The site on ribosomal silencing factor RsfS poses a problem of mixed chemistry. Hydrophobic side chains lie across its strands, loops and adjoining helices, with acidic and basic groups close beside them. A binder has to cover the greasy surface without stripping water from those charges and leaving them unpaired.

Target sequence: MKEDTENLKDFILECLKGKKATQIECMELNVAVPFADYMIFASGRSVKNIRAIAEHVTLQLKHEMNLNANFEGAEGSDWVLIDAGDVVVHLFHPETREQLKLEALWKRRNSDASSGSDG

The starting design is a helical minibinder of 89 residues: MSELEKAKEALTSAMRAVSQEELEQIREESGEDDPYGEIFEMMIEPILRMAEKSIEEAENEEDLRRAGRMFYYLVLMLMPAFEQYIEEQ

In silico complex, binder last:
């Protein structure tokens, strides 16, 4: 149900805040046939911190919501992807986030599909 | 081998082939100094590994379709983004 997805999104946001992730942004996906309903972007302070945040989120999802989520990042990478089903999370080191600009690109694609509320 | 297992292998092979073809194209356009190829590899690697985990865990065709959609949309965004970035330089 849509309510379950909203609860999942809010739970993940609280996990990220509790682990002191920064620059947390959440985007509802509005592409035609999406793989998820929400995409969340957040920053961690180091490769180890980012992976610790991802491990925490994954464990909390299993413990509190009985949801088996996965995370992946390249070895030594400062970008980690978490797949929680209806919600997908990107965790970055701030410098990598600034270089890749994935969040801005997703915002443009989402805005093109809707009446775009910001410029 | 079951039809599901055949589909898993086919999807895994296709995703890896697409990723390699895109990397090779980026390197051809960038020349000997290839900062964009390195960035693409860094970005595509977790997408591929996540999609492969989803495929491995898939129990039915709908699970596989989701894995394919995840890969498709995540990688599809990368390609136009890199092309636009390169053109604006």
């Amino acid at each position: 149900m849509k309510e379950d997805t909203e609860n999942l999104k809010d739970f993940i946001l609280e996990c990220l805040k509790g682990k002191k992730a920064t620059q947390i942004e959440c985007m509802e996906l509005n592409v035609a046939v999406p793989f998820a309903d929400y995409m969340i972007f957040a920053s961690g302070r180091s490769v180890k911190n980012i992976r610790a945040i991802a491990e925490h989120v994954t464990l909390q999802l299993k413990h509190e919501m009985n949801l088996n989520a996965n995370f992946e990042g390249a070895e030594g990478s400062d970008w980690v992807l978490i797949d929680a089903g209806d919600v997908v999370v990107h965790l970055f080191h701030p410098e990598t986030r600034e270089q890749l600009k994935l969040e801005a690109l997703w915002k443009r694609r989402n805005s093109d599909a809707s009446s775009g509320s910001d410029g | 081998m079951s039809e599901l297992e055949k589909a898993k292998e086919a999807l895994t092979s296709a995703m890896r082939a697409v990723s390699q073809e895109e990397l090779e194209q980026i390197r051809e356009e960038s020349g000997e100094d290839d900062p964009y190829g390195e960035i693409f590899e860094m970005m595509i690697e977790p997408i591929l590994r996540m999609a492969e985990k989803s495929i491995e865990e898939a129990e039915n065709e709908e699970d596989l379709r989701r894995a394919g959609r995840m890969f498709y949309y995540l990688v599809l965004m990368l390609m136009p983004a890199f092309e636009q970035y390169i053109e604006e330089q």

Every structure and outcome here comes from computation, and none from experiment. The binder meets the target with its second and third helices. Each design is made from the working design, the best one so far, which at first is the starting sequence.

A81V enlarges an alanine in binder helix 3 that only grazes target L105. The predicted outcome for engagement of the target is essentially no change. The valine brushes target L100 and L102 instead. Elsewhere, binder L76 gains contact with target R109, while binder E45 and L74 lose target A74 and F35, respectively. These exchanges seem to cancel, and the alanine stays.

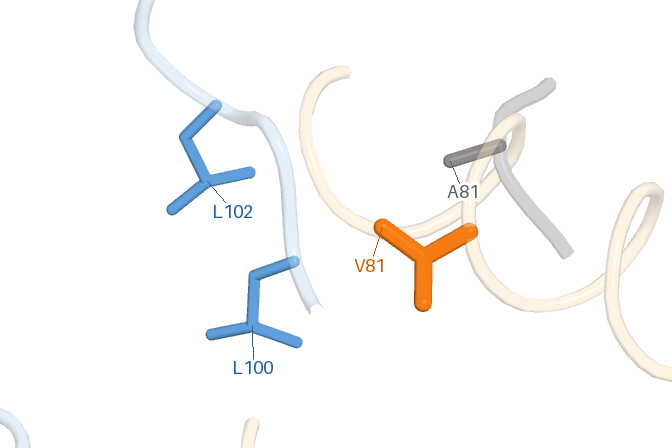
A81V beside target L100 and L102, with the old binder laid onto the new pose, the old side chain in gray, the new one in orange and target residues in blue. These views use one predicted model apiece and draw its polar contacts as dashes; the text counts only contacts that most of the models share.

Y73S removes a ring from helix 3. The tyrosine rests against target V31, V33, F35 and W106 and hydrogen-bonds to the V33 backbone. In this variant, the predicted interaction with the target is weakened. No reliable placement of the binder emerges, so there are no new contacts to read. Serine keeps a hydroxyl but is probably too short to fill the space or reach that backbone.

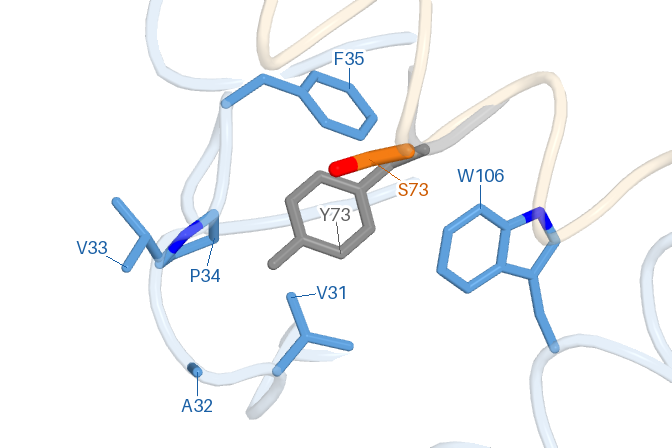
Y73S laid onto the earlier pose, with target V31, V33, F35 and W106.

Y73F keeps the ring that meets those same target residues and removes only the hydroxyl. The prediction marks it as probably a worse binder, and its position on the target is uncertain. Taken with the serine result, this suggests that the site uses both parts of tyrosine, the ring for packing and the hydroxyl for the backbone hydrogen bond.

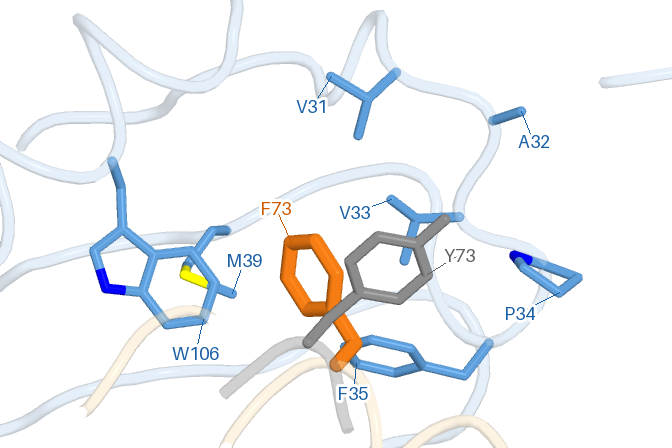
Y73F among target V31, V33, F35, M39 and W106.

Consider M70Q, which puts an amide where a helix 3 methionine lies against target F35. It tends to worsen predicted binding, and the complex cannot be modelled with confidence. Glutamine is about as long as methionine, so the likely cost is polarity: an amide gives up favorable contacts with water when pressed against a hydrophobic ring.

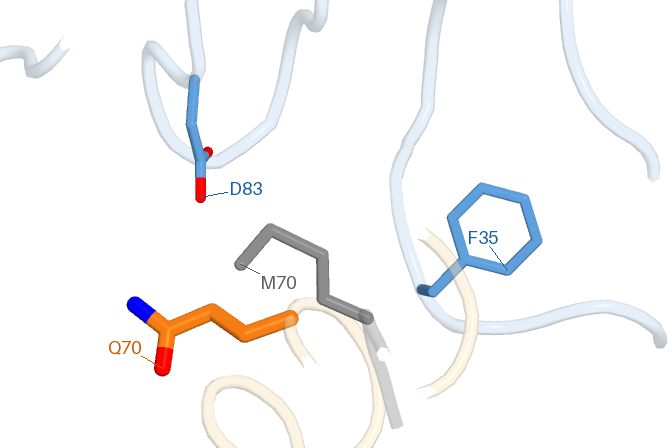
M70Q next to target F35 and D83.

R49F replaces a helix 2 arginine that lies along target E72 and forms a salt bridge with it. The computed outcome for engagement of the target is a loss, with no dependable bound arrangement. Phenylalanine offers bulk but no charge, which presumably leaves the carboxylate less well compensated.

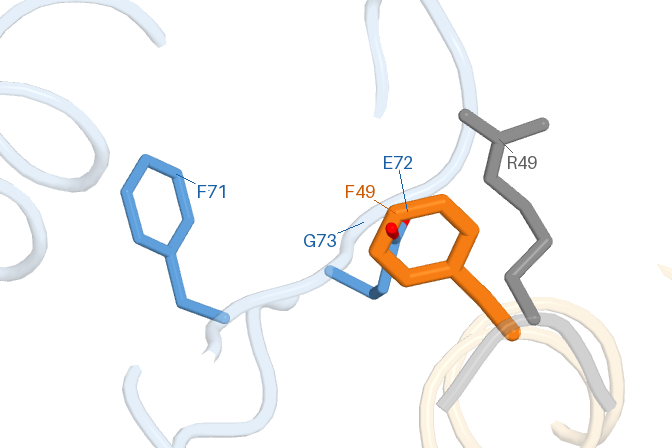
R49F laid onto the earlier pose, with target F71, E72 and G73.

M42L changes a helix 2 methionine that has no consistent contact with the target. In the M42L variant, the modelled interaction is weakened, and the binder's placement is unresolved. The contacts do not explain this result.

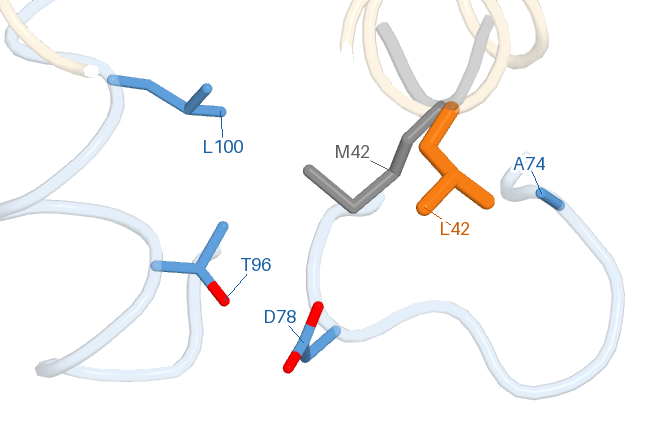
M42L laid onto the earlier pose, with target A74, D78, T96 and L100.

M70N/L74F alters two helix 3 residues that both lean on target F35. By prediction, this is probably a worse binder, and it yields no trustworthy pose. Asparagine is shorter and more polar than methionine, while phenylalanine may crowd the space that leucine occupies. Either could be responsible, since neither is tried alone.

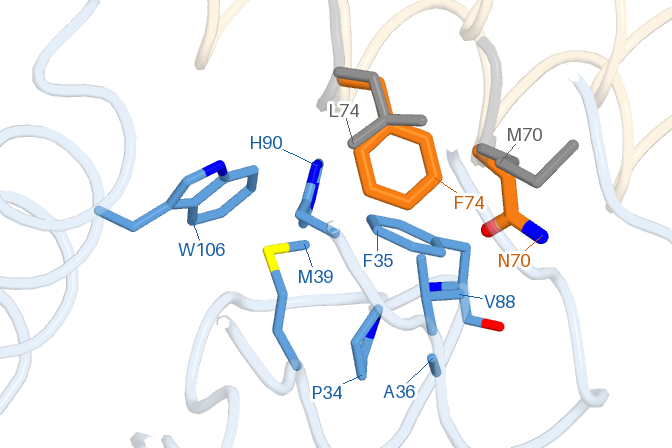
M70N/L74F laid onto the earlier pose, with target F35, M39, V88, H90 and W106.

Consider M50K/Y73W, which changes both interface helices. Binder M50 spreads over target N70, F71, E72, L81, I82 and D83, while binder Y73 sits against the target's F35 loop and W106. The pair tends to worsen computed binding and leaves the docking in doubt. Lysine may bring a charge too near target L81, and tryptophan may not fit the tyrosine's space, but their effects cannot be separated. The starting sequence remains the working design.

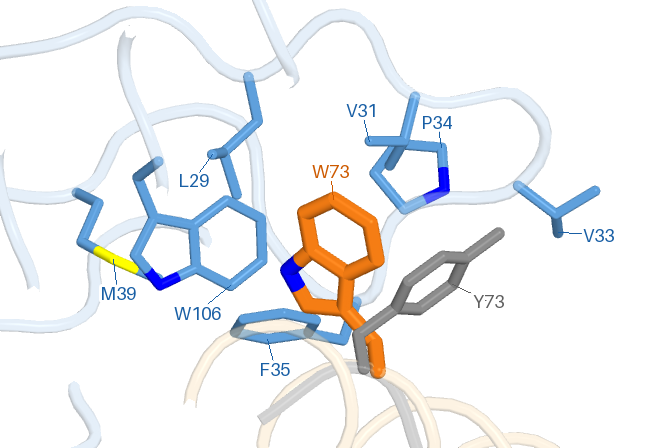
Y73W laid onto the earlier pose, with target L29, V31, V33, F35 and W106.

M50L puts a branched hydrophobic residue in place of that same methionine on the target's strands. The predicted outcome for engagement of the target is an improvement. Leucine keeps target N70, F71, E72, L81 and D83 but no longer reaches I82. Binder E45 also loses target A74, and binder M77 loses target L102, so added contact does not account for the gain. Leucine has fewer rotatable bonds and may cost less to hold in place. M50L is carried into the working design.

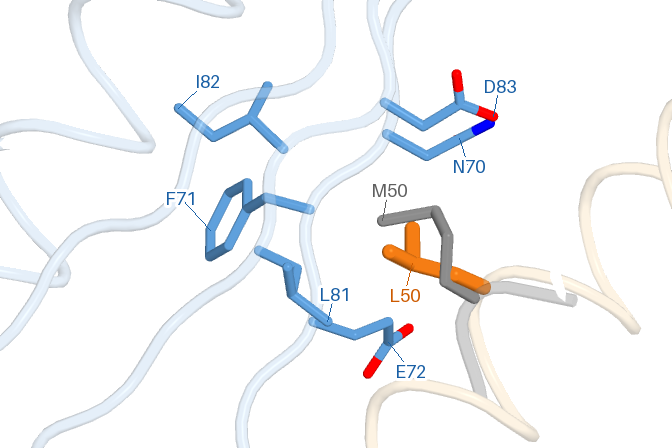
M50L against target N70, F71, E72, L81, I82 and D83.

K53Q neutralizes a helix 2 lysine that touches target N70 and E72 and makes a salt bridge with the latter. In this variant, the predicted interaction is greatly weakened, and no clear binding mode is found. Glutamine can hydrogen-bond but cannot form an ion pair, so the positive charge near target E72 appears to matter.

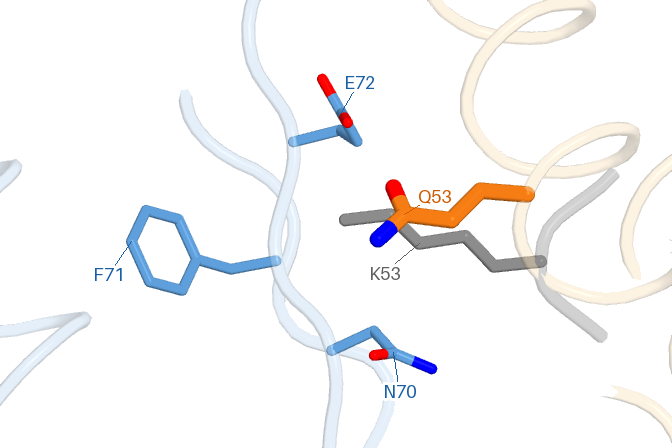
K53Q near target N70, F71 and E72.

M42F places a ring at binder position 42, where the methionine now makes glancing contact with target A74. The calculation points to a much worse binder, without a reliable pose. So faint a contact hardly explains the loss. Since leucine also fares badly here, the position may need a flexible, unbranched chain, perhaps for the binder's own packing.

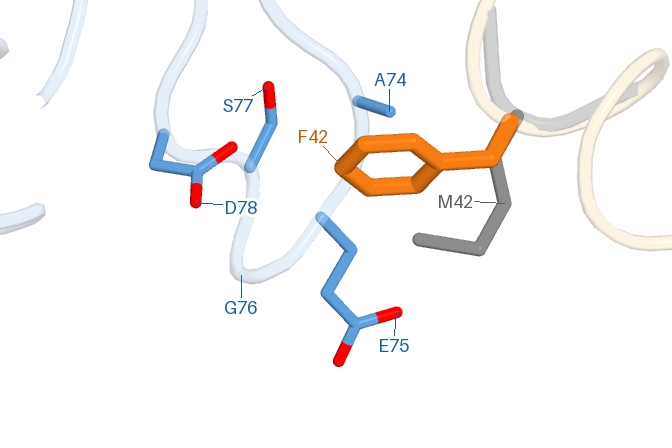
M42F laid onto the earlier pose, with target residues A74 through D78.

Consider I39Q, which makes a helix 2 isoleucine polar at a position with no persistent target contact. It is expected to worsen binding sharply, and the binder cannot be placed with any certainty. The contacts offer no explanation. One possibility is that the isoleucine supports the fold that presents helix 2.

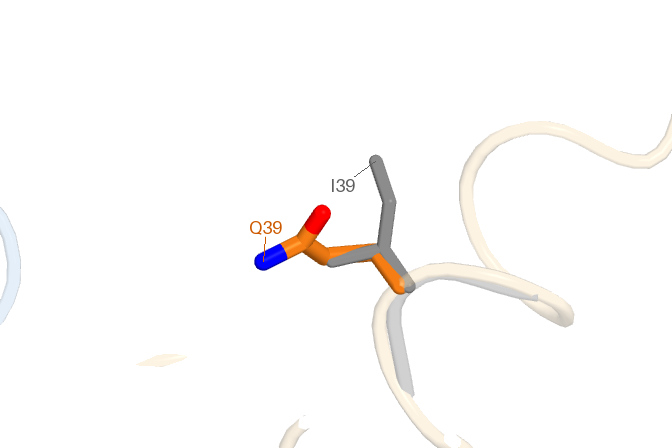
I39Q laid onto the earlier pose, with no target residue close enough to be drawn.

M77A trims a helix 3 methionine that nestles against target L105 and W106. The modelled outcome for engagement of the target is a large loss, and the geometry of the complex becomes uncertain. A lone methyl group probably cannot reach these hydrophobic residues and would leave a gap between the helices.

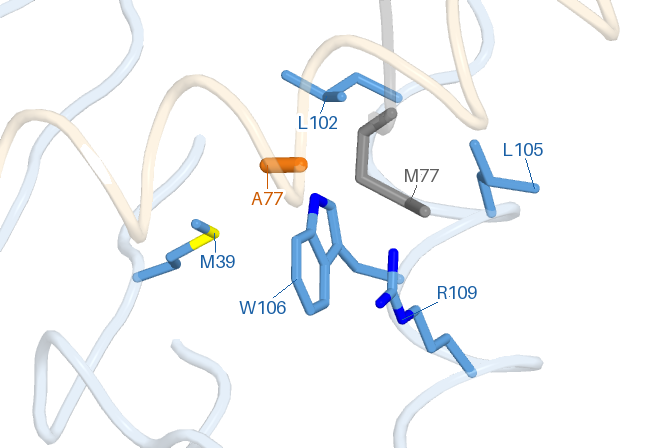
M77A facing target M39, L102, L105, W106 and R109.

R49F is now made in the working design that carries L50, again removing the arginine paired with target E72. In this variant, the computed interaction is greatly weakened, with no convincing pose. The loss in both backgrounds, together with K53Q, suggests that neither basic residue beside target E72 can stand in for the other.

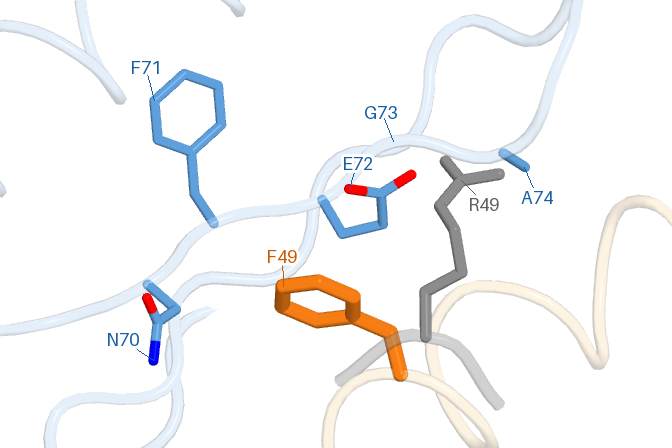
R49F alongside target residues N70 through A74.

P80E/Y85R introduces two charges toward the end of helix 3, where the proline contacts target L105 and the tyrosine contacts target Q99. The prediction marks this as probably a far better binder. Binder E80 forms a salt bridge with target R109, while binder R85 finds no steady partner on the target. In helix 2, binder Y36, F40 and M42 now pack against target Q99, L100 and A74, respectively. Packing is lost between binder M43 and target L100 and between binder K53 and target E72, as is a salt bridge from binder E88 to target K101.

The new ion pair may help, as may removing a proline, which interrupts a helix's backbone hydrogen bonds. Losing the tyrosine could also make room for binder Y36 at target Q99. Neither change can be credited alone, and both enter the working design.

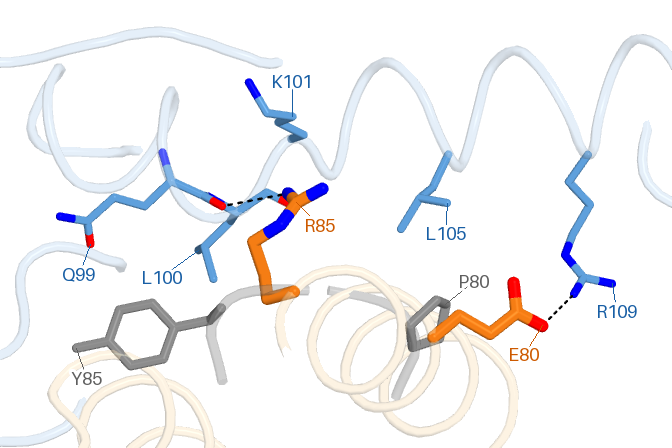
P80E/Y85R with target Q99, L100, K101, L105 and R109.

Consider P46A, which replaces a helix 2 proline lying against target E72, G73 and A74. It tends to improve predicted binding. The alanine retains target E72 and G73, and binder R85 gains a hydrogen bond to target Q99, while binder Y73 loses target W106 and binder L74 loses target L81. Alanine probably suits this close approach because it stays small while restoring a backbone NH to the helix. P46A joins the working design.

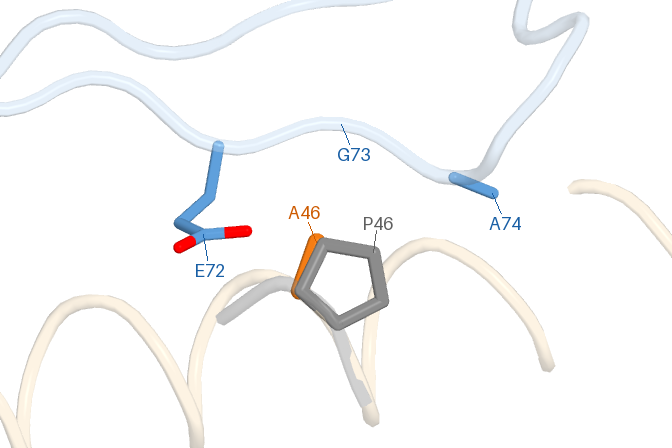
P46A opposite target E72, G73 and A74.

M70L exchanges one hydrophobic residue for another where the binder's methionine now touches target F35 and D83. The predicted outcome for engagement of the target is no appreciable change. Leucine keeps only target F35, and binder E80 trades its salt bridge with target R109 for packing against target L105. Set beside the designs with glutamine or asparagine here, this suggests that hydrophobic character matters more than exact shape. The methionine stays.

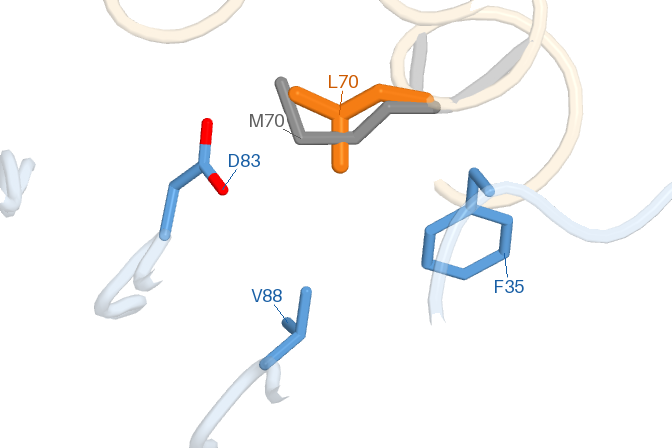
M70L with target F35, D83 and V88.

The best design overall carries P46A/M50L/P80E/Y85R. It is predicted to bind far better than the start, and its interface is modelled with confidence.

Final sequence: MSELEKAKEALTSAMRAVSQEELEQIREESGEDDPYGEIFEMMIEAILRLAEKSIEEAENEEDLRRAGRMFYYLVLMLMEAFEQRIEEQ

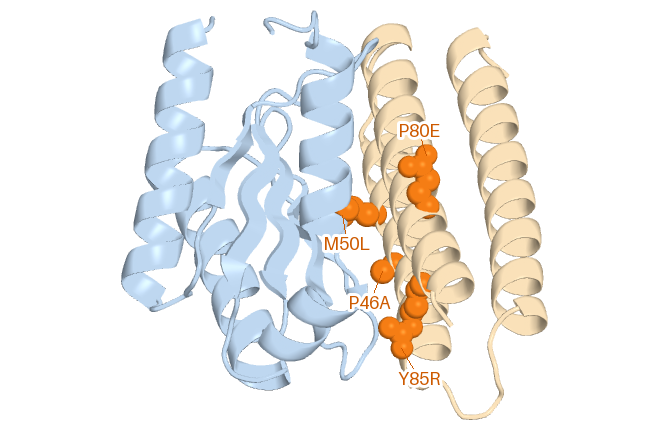
The whole final complex, with the target in pale blue, the binder in pale orange and the side chains that differ from the start as orange spheres.

The predictions favor a binder that lays hydrophobic side chains across the target's strands, loop and helix. On the strands, binder position 50 does better with leucine than with methionine, and binder M43, I47 and L78 cover nearby target W79 and L81, though those positions are not varied. At the target's F35 loop, binder position 70 takes methionine or leucine, and position 73 prefers tyrosine to serine or phenylalanine. The final model no longer shows that tyrosine's backbone hydrogen bond, so the reason for the preference remains tentative. Binder position 77 appears to need a long hydrophobic chain to reach target L105 and W106.

Around this surface, the predictions favor complementary charge, most clearly binder R49 and K53 beside target E72. The final model also pairs binder R66 with target D83 and binder E80 with target R109, although R66 is never changed and E80 is introduced only together with R85. Where helix 2 passes close to target G73, alanine is favored over proline at binder position 46.

The changes to avoid, by these predictions, are those that remove a positive charge near target E72, shrink binder position 73 or 77, or put a polar amide at binder position 39 or 70. Leucine and phenylalanine are also disfavored in place of binder M42. Both I39 and M42 lack steady target contacts at the start yet lie against target T96 and A74, respectively, in the final complex, so a residue that looks idle in one model is not necessarily free to change.